# A nanobody against DN745_01945

The target is the nucleoid-associated protein DN745_01945 from *Bradymonas sediminis*. The site spans helices near both ends of its chain, a short central loop and the C-terminal tail.

Target sequence: MKGGFNNIVRQAQQMQSKIGKVQEEMADKKIEASTGGGVVTAVVTGDQKLVEIKISPDVVDPNDVEVLEEMILGAVNQAMKLAGDMMNEEVEKITGGMSIPGLF

Starting nanobody: EVQLVESGGGLVRAGGSLRLSCAASLRIFTYRRRGMGWFRQDPGKEREFVAAINWDSGRTSYPDSVKGRFTISKDNARNAVYLQMNNLKPEDTAVYYCAVILVFERSGVPLFYWGQGTQVTVSS

Computed backbone of the complex, before any changes:
């Protein structure tokens, strides 16, 4: 279809305001994830900005920094994944799905 | 935020060539895939798709009207896309717009971000 890509552009533009509103609302939400049973917690926004890391003093050991590094990475990566999943879920509610044939 | 800067437009005789360039600045999100493309528009008409490229796979797409004459390519380091236009015809005269295409992973919904446009004029 010669006009198929242009039709996709038109449809996307019609939805872009609604999607923009969802992104703004998600930017105000906080999502948490923890490792080590809660000893390290990462907090991100719904649009995936890291805003806080909480570390229990009980896990801080100068002789074993590598474990703390792993816990921080795990908590941050999990929080980022949860935020991304929530964003995708909210966008799916508005759109029902689209595709650009042959390109994505 | 997404900002696009096009360059490379101008006046050329039919049969000639031009190369358009577009550099983008944008923050990449894990919930989105990225592509870039070129569209063109005559006054009073809708924008017409010209070329697009998937940033990750390098897969390209063209309408029949330009296939074989136009080639889209990318430069990952410069975050830029190029459109090589060969064997230009008077009907290729238009304002050419660069676009960034951000696609949500699960839904497939695209968001389009546009540049200012660059004039291409092909004289007989």
């Amino acid at each position: 279809m010669k006009g198929g890509f242009n039709n996709i552009v038109r449809q996307a533009q019609q939805m872009q305001s609604k999607i923009g509103k969802v992104q703004e609302e998600m930017a105000d939400k906080k999502i948490e994830a923890s490792t080590g049973g809660g000893v390290v917690t990462a907090v991100v926004t719904g649009d995936q900005k890291l805003v806080e890391i909480k570390i229990s003093p009980d896990v801080v050991d100068p002789n074993d920094v590598e474990v703390l590094e792993e816990m921080i990475l795990g908590a941050v990566n999990q929080a980022m994944k949860l935020a991304g999943d929530m964003m995708n879920e909210e966008v799916e509610k508005i759109t029902g799905g689209m595709s650009i044939p042959g390109l994505f | 935020e997404v900002q696009l800067v096009e360059s490379g437009g101008g006046l050329v005789r039919a049969g000639g060539s031009l190369r358009l360039s577009c550099a983008a600045s944008l923050r990449i999100f894990t919930y989105r895939r990225r592509g870039m493309g070129w569209f063109r528009q005559d006054p009073g008409k809708e924008r017409e798709f010209v070329a697009a490229i998937n940033w990750d796979s390098g897969r390209t797409s063209y309408p029949d009207s330009v296939k074989g004459r136009f080639t889209i390519s990318k430069d990952n380091a410069r975050n830029a896309v190029y459109l090589q236009m060969n064997n230009l015809k008077p009907e290729d005269t238009a304002v050419y717009y660069c676009a960034v295409i951000l696609v949500f992973e699960r839904s497939g919904v695209p968001l389009f971000y546009w540049g200012q446009g660059t004039q291409v004029t092909v004289s007989s």

Every structure and outcome here is a computed prediction, not a laboratory measurement. Numbering runs sequentially along each chain rather than following an antibody scheme. Swaps are always in the binder. Each design is compared with the parent, the best design so far, and its swaps carry forward only if it becomes the new parent.

## The helices and the tail

Q: Is S61T/F104L predicted to weaken binding?

A: Yes, it is. Binder F104 in CDR3 rests against target I19 and V91, while S61 in CDR2 grazes target L103. The variant cannot be placed reliably. Leucine may fill the hydrophobic patch less well than a ring, though S61T could also contribute.

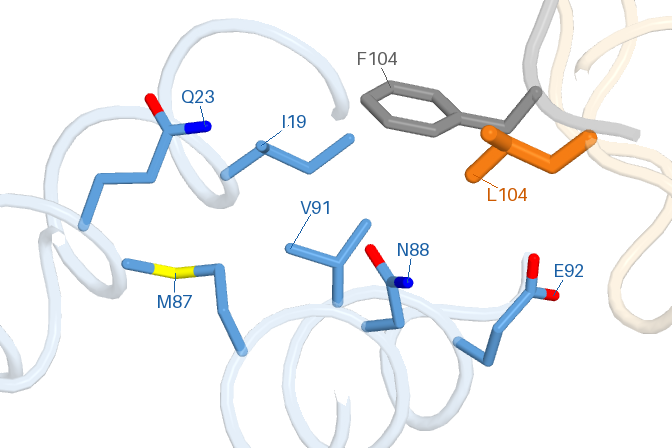
Binder swap F104L, with the old side chain gray, the new one orange and target residues, including I19 and V91, blue. Here and below, any dashes link polar atoms that lie close in one sampled model; some don't hold up in repeat predictions, and the text doesn't count them.

Q: Suppose R32S/N54F is introduced. What happens to predicted binding?

A: It improves, and this design becomes the parent. In CDR1, R32 brushes target Q23, whereas S32 has no steady partner. In CDR2, F54 keeps N54's packing against target F104 but gives up packing and a backbone hydrogen bond with target L103. Binder I101 also loses target F5. These losses do not explain the gain.

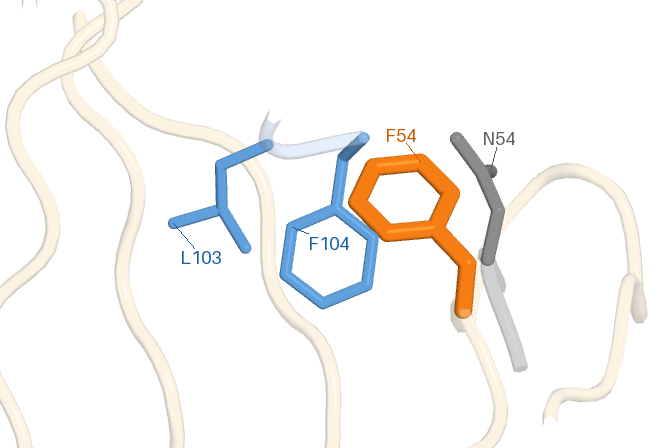
N54F beside target L103 and F104.

Q: Does G108P/L111M show enhanced predicted affinity over the parent?

A: No, greatly diminished. In the parent's CDR3, L111 lies against target Q16 and I19, and G108 skims target I100. No dependable pose emerges for the variant. Proline may restrict the loop, or methionine may fit the helix less well.

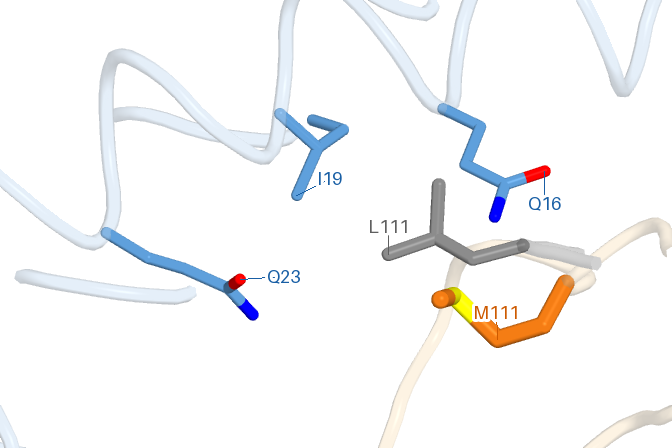
L111M beside target Q16, I19 and Q23.

Q: Does F104Y/S107T weaken modelled binding?

A: Yes, sharply. Binder F104 covers target I19 and V91, while S107, also in CDR3, lightly touches target V91, E92 and S99. Tyrosine's hydroxyl may be hard to accommodate in that hydrophobic patch, but the new geometry is uncertain and neither swap is isolated.

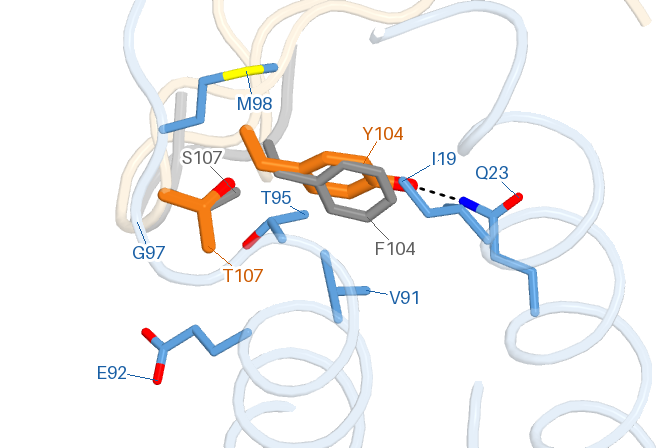
F104Y/S107T among target I19, V91, E92 and M98.

## The central loop and the CDR3 surface

Q: Suppose the binder carries T30S/L111D. How is binding expected to change?

A: It probably weakens greatly. T30 in CDR1 hydrogen-bonds to target Q48 through both backbone and side chain, and binder L111 meets target Q16 and I19. The variant's position is unresolved. Putting a charge beside I19 is plausibly costly, and losing threonine's methyl may matter too.

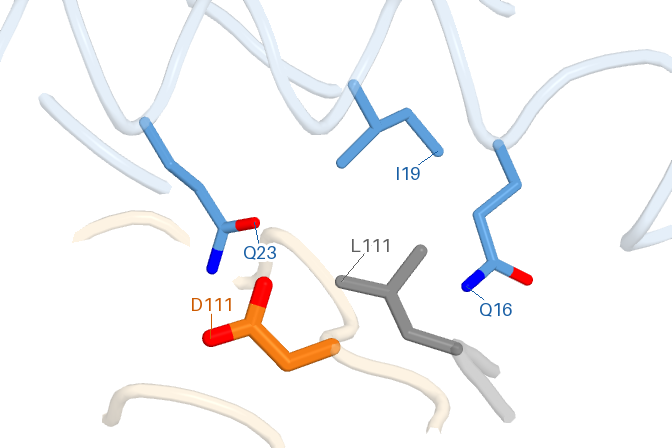
L111D laid onto the parent's pose, near target Q16, I19 and Q23.

Q: Does R27H show higher computed affinity than the parent?

A: No, lower. R27 in CDR1 forms a salt bridge with target D47 and hydrogen-bonds to the backbones of target D47 and Q48. H27 keeps only the bond to Q48. Histidine is shorter and mostly uncharged, so arginine's reach and charge probably both help here.

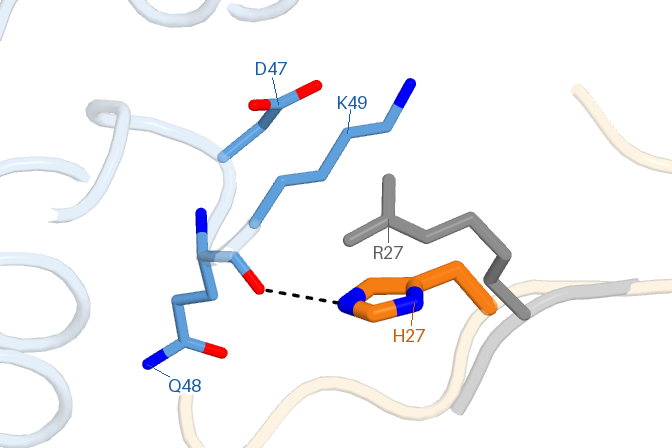
R27H beside target D47, Q48 and K49.

Q: Is R59G/I101V expected to weaken binding?

A: Yes, severely. I101 in CDR3 presses on target F104, which R59 in CDR2 only grazes. Both swaps shorten side chains and may leave that terminal ring less covered, although there is no trustworthy pose to confirm it.

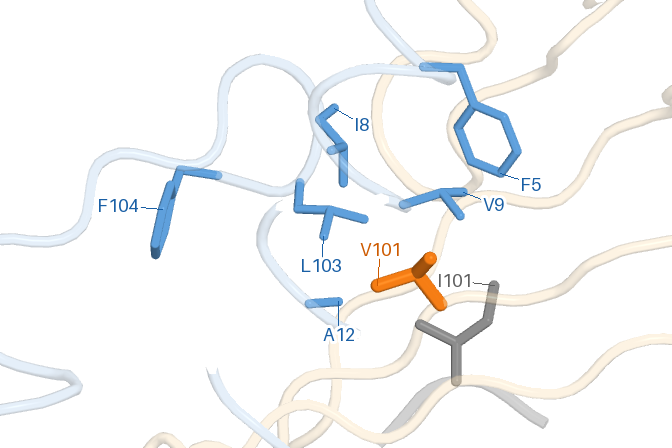
I101V near target F5, L103 and F104.

Q: What happens to modelled binding if T30L/L111V is introduced?

A: It weakens greatly. Leucine lacks the hydroxyl that binder T30 offers target Q48, and valine has less reach than binder L111 toward target Q16 and I19. Either could explain the result, but the new contacts are unknown.

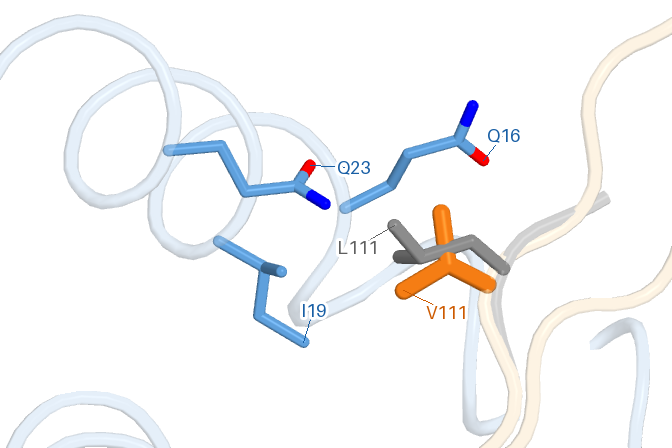
L111V beside target Q16, I19 and Q23.

Q: Does R27Q/G108T enhance predicted affinity over the parent?

A: No, it falls steeply. Glutamine cannot reproduce binder R27's salt bridge with target D47. Threonine adds bulk where binder G108 just reaches target I100, possibly straining CDR3. The variant settles into no clear arrangement.

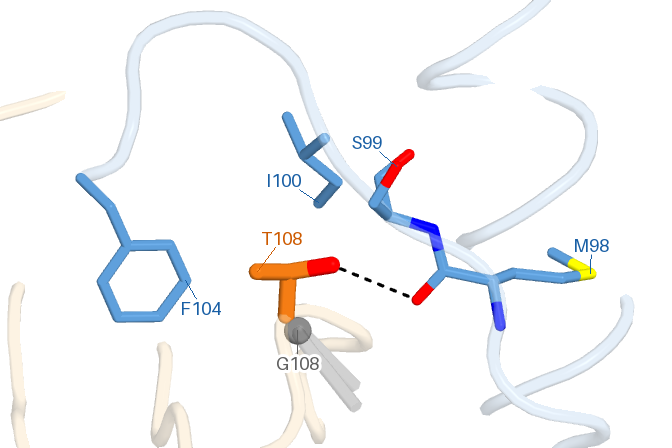
G108T near target M98, S99, I100 and F104.

Q: Does F104W/G108R weaken computed binding?

A: Yes, by a wide margin. Both swaps enlarge CDR3 residues, one seated on target I19 and V91, the other at the edge of target I100. Crowding is a reasonable guess, though the variant cannot be positioned with confidence.

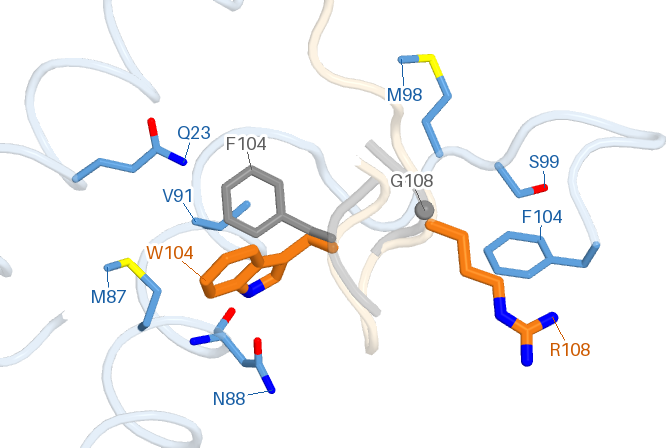
F104W/G108R among target M87, V91, M98 and S99.

Q: Suppose S107Y is made alone. What happens to predicted binding?

A: It drops sharply. Binder S107 makes only glancing contact with target V91, E92 and S99. Tyrosine's placement is uncertain, but its ring may simply be too large, since a lightly contacting residue need not have room around it.

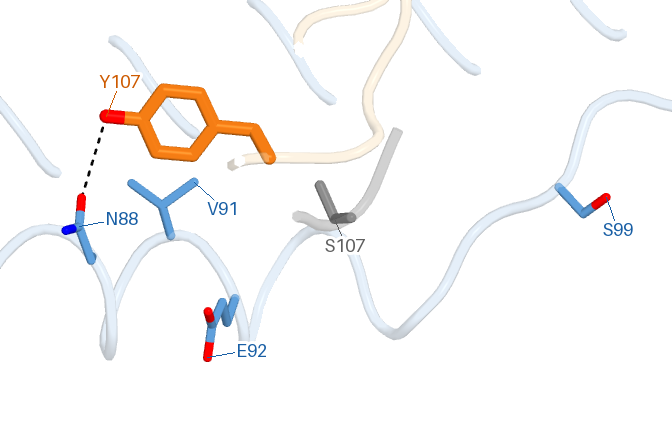
S107Y beside target N88, V91, E92 and S99.

## CDR1 and CDR2 at the tail and central loop

Q: Does R33V/R59I have greater modelled affinity than the parent?

A: No, far less. R33 in CDR1 lies against target F104, and R59 in CDR2 brushes it. The variant lacks a reliable pose. Arginine's long side chain can lie along an aromatic ring, which shorter branched residues may fail to reach.

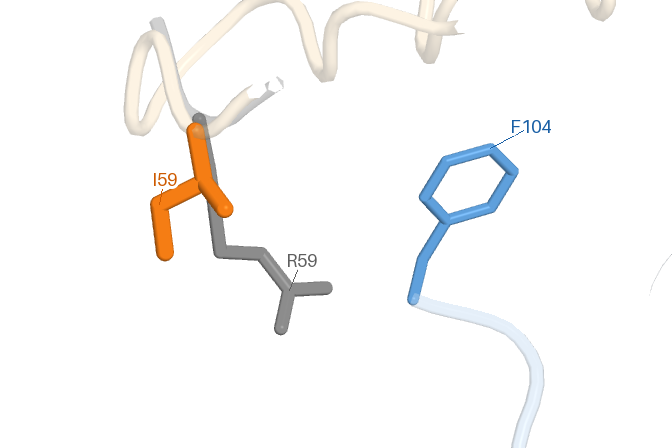
R59I laid onto the parent's pose, beside target F104.

Q: Is R33Y/F54I predicted to weaken binding?

A: Yes, greatly. Binder R33 and F54 both contact target F104, so this design reshapes two of that ring's supports at once. A poorer fit is plausible, but the new contacts cannot be established.

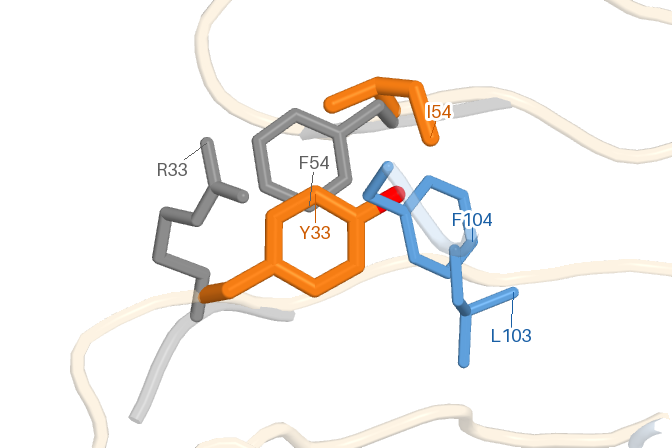
R33Y/F54I laid onto the parent's pose, near target L103 and F104.

Q: Suppose F29R/T30I goes into CDR1. How is binding expected to respond?

A: It probably becomes much weaker. Binder F29 skims target D47 and Q48, while T30 hydrogen-bonds to that glutamine. Isoleucine's side chain cannot make such a bond, which may contribute. Arginine could in principle pair with D47, but no convincing pose supports this.

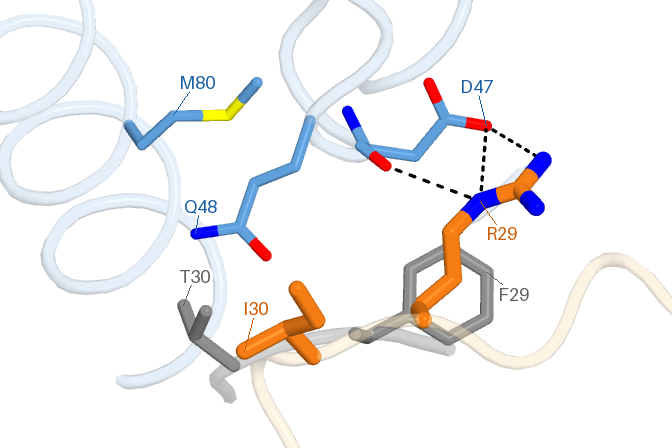
F29R/T30I beside target D47, Q48 and M80.

Q: Does A52S/F54L improve on the parent's computed affinity?

A: No, it is much diminished. In the parent's CDR2, A52 has no lasting target contact and F54 leans on target F104. The variant's placement is unclear, and the contacts do little to explain so large a loss.

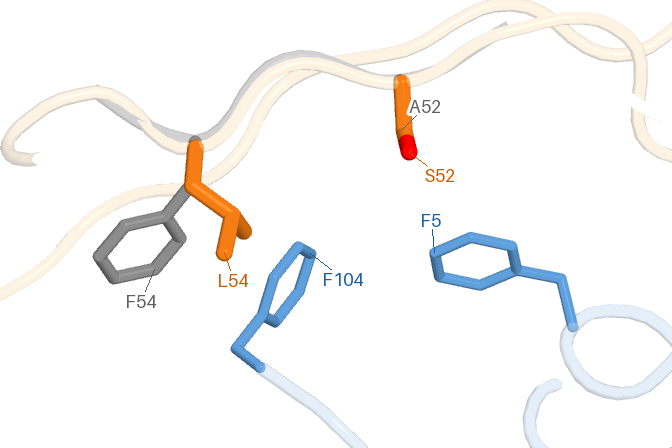
A52S/F54L laid onto the parent's pose, near target F5 and F104.

Q: Does F54N weaken predicted binding?

A: No, it strengthens it, and this design becomes the parent. Binder N54 still packs against target F104, and its amide regains the hydrogen bond to the backbone of target L103, the likely advantage. Only R32S now differs from the start, so the earlier gain appears to come from that swap, despite N54F.

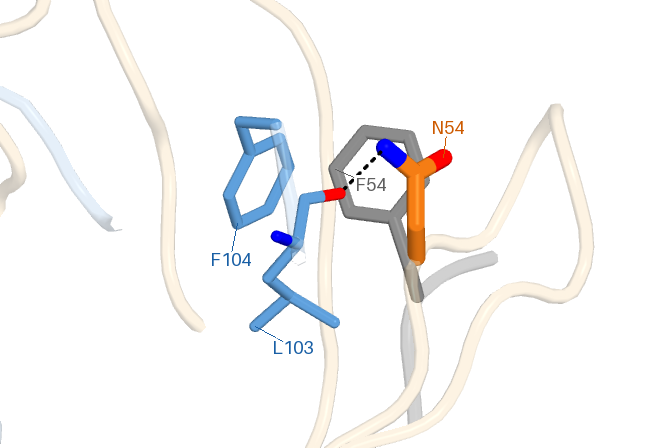
F54N beside target L103 and F104.

## CDR3 at the base of the tail

Q: What happens to modelled binding if R59S/S107V is introduced?

A: It weakens severely. In this parent, S107 shares a backbone hydrogen bond with target M98, and binder R59 grazes target G102 and L103. Losing the hydroxyl or the long arginine could be responsible, but the variant has no well-defined pose.

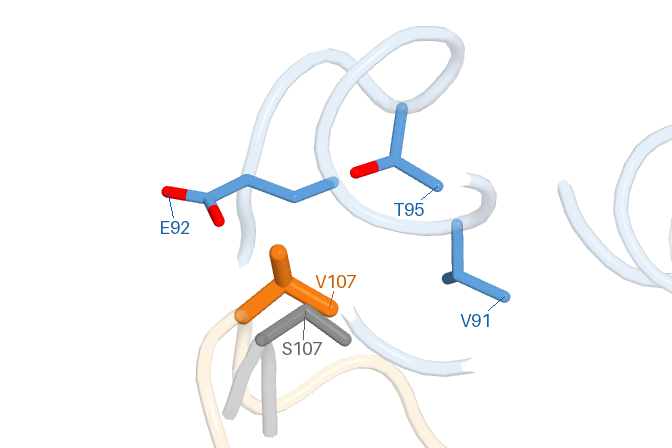
S107V beside target V91, E92 and T95.

Q: Does S32L/S107T show enhanced predicted affinity over the parent?

A: Yes, enhanced, and it becomes the parent. Binder T107 keeps the backbone bond with target M98 and adds packing against target E92, while L32, like S32, has no steady partner. Binder A52 gains target L103, binder F104 leaves target M87, and binder Y31 and E105 lose backbone bonds to target N88.

Threonine may help by adding a methyl while keeping a hydroxyl, though neither swap is isolated. Its acceptance here suggests that F104Y is the liability in F104Y/S107T, albeit in a different parent.

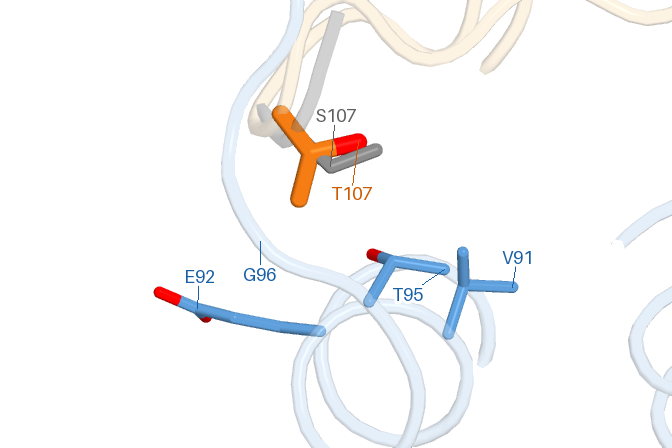
S107T beside target V91, E92, T95 and G96.

Q: Does T30H/V109I weaken computed binding?

A: Yes, greatly. Binder H30 keeps T30's backbone bond to target Q48 but loses the side-chain bond. In CDR3, I109 retains V109's contacts with target T95 and M98 and adds target G97. Binder R27 loses its bond to target Q48, binder Y31 trades target G84 for D47 and a hydrogen bond to Q23, and binder F104 also reaches target Q23. Disruption around Q48 may outweigh the added contacts, though V109I could share the blame.

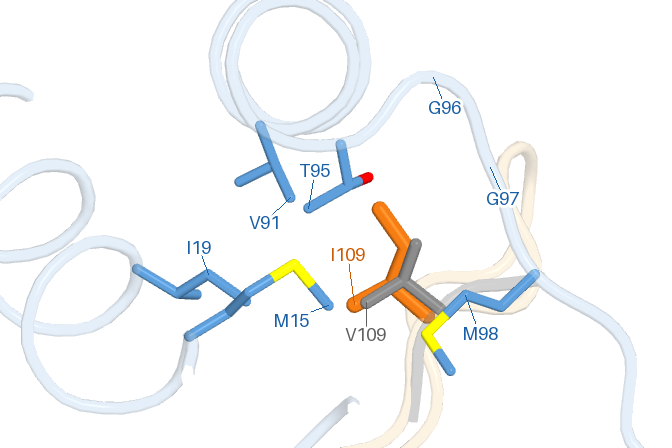
V109I among target I19, T95, G97 and M98.

## The whole interface

The best design overall is R32L/S107T relative to the start. It is predicted to bind far better than the starting nanobody, with moderate confidence in its interface.

Final sequence: EVQLVESGGGLVRAGGSLRLSCAASLRIFTYLRRGMGWFRQDPGKEREFVAAINWDSGRTSYPDSVKGRFTISKDNARNAVYLQMNNLKPEDTAVYYCAVILVFERTGVPLFYWGQGTQVTVSS

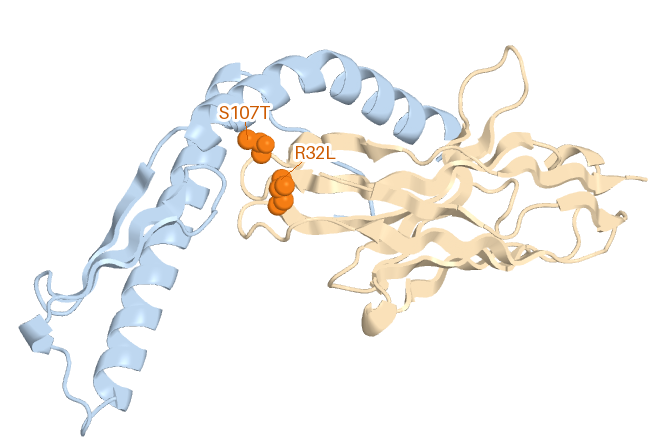
The final complex, with the target pale blue, the binder pale orange and the changed side chains, L32 and T107, as orange spheres.

The predictions favor hydrophobic side chains along the helices: binder F104 on target I19 and V91, and binder L111 on target Q16 and I19. Every design replacing either fares worse, though always alongside another swap. Binder F39, F49, F112 and W114 cover the patch around target F5 and V9 but remain untested.

At the central loop, the predictions favor polar partners: a long, positive R27 for target D47 and T30's hydroxyl for target Q48. At the tail, they favor binder N54 bonding to the backbone of target L103, with binder R33 against target F104. Binder position 107 suits a small hydroxyl-bearing residue, and position 32 does better with serine than arginine, with leucine also accepted.

The clearest swaps to avoid are R27H, N54F and S107Y. Paired swaps also caution against replacing binder G108, putting a charge at 111 or resizing the binder's ring at 104.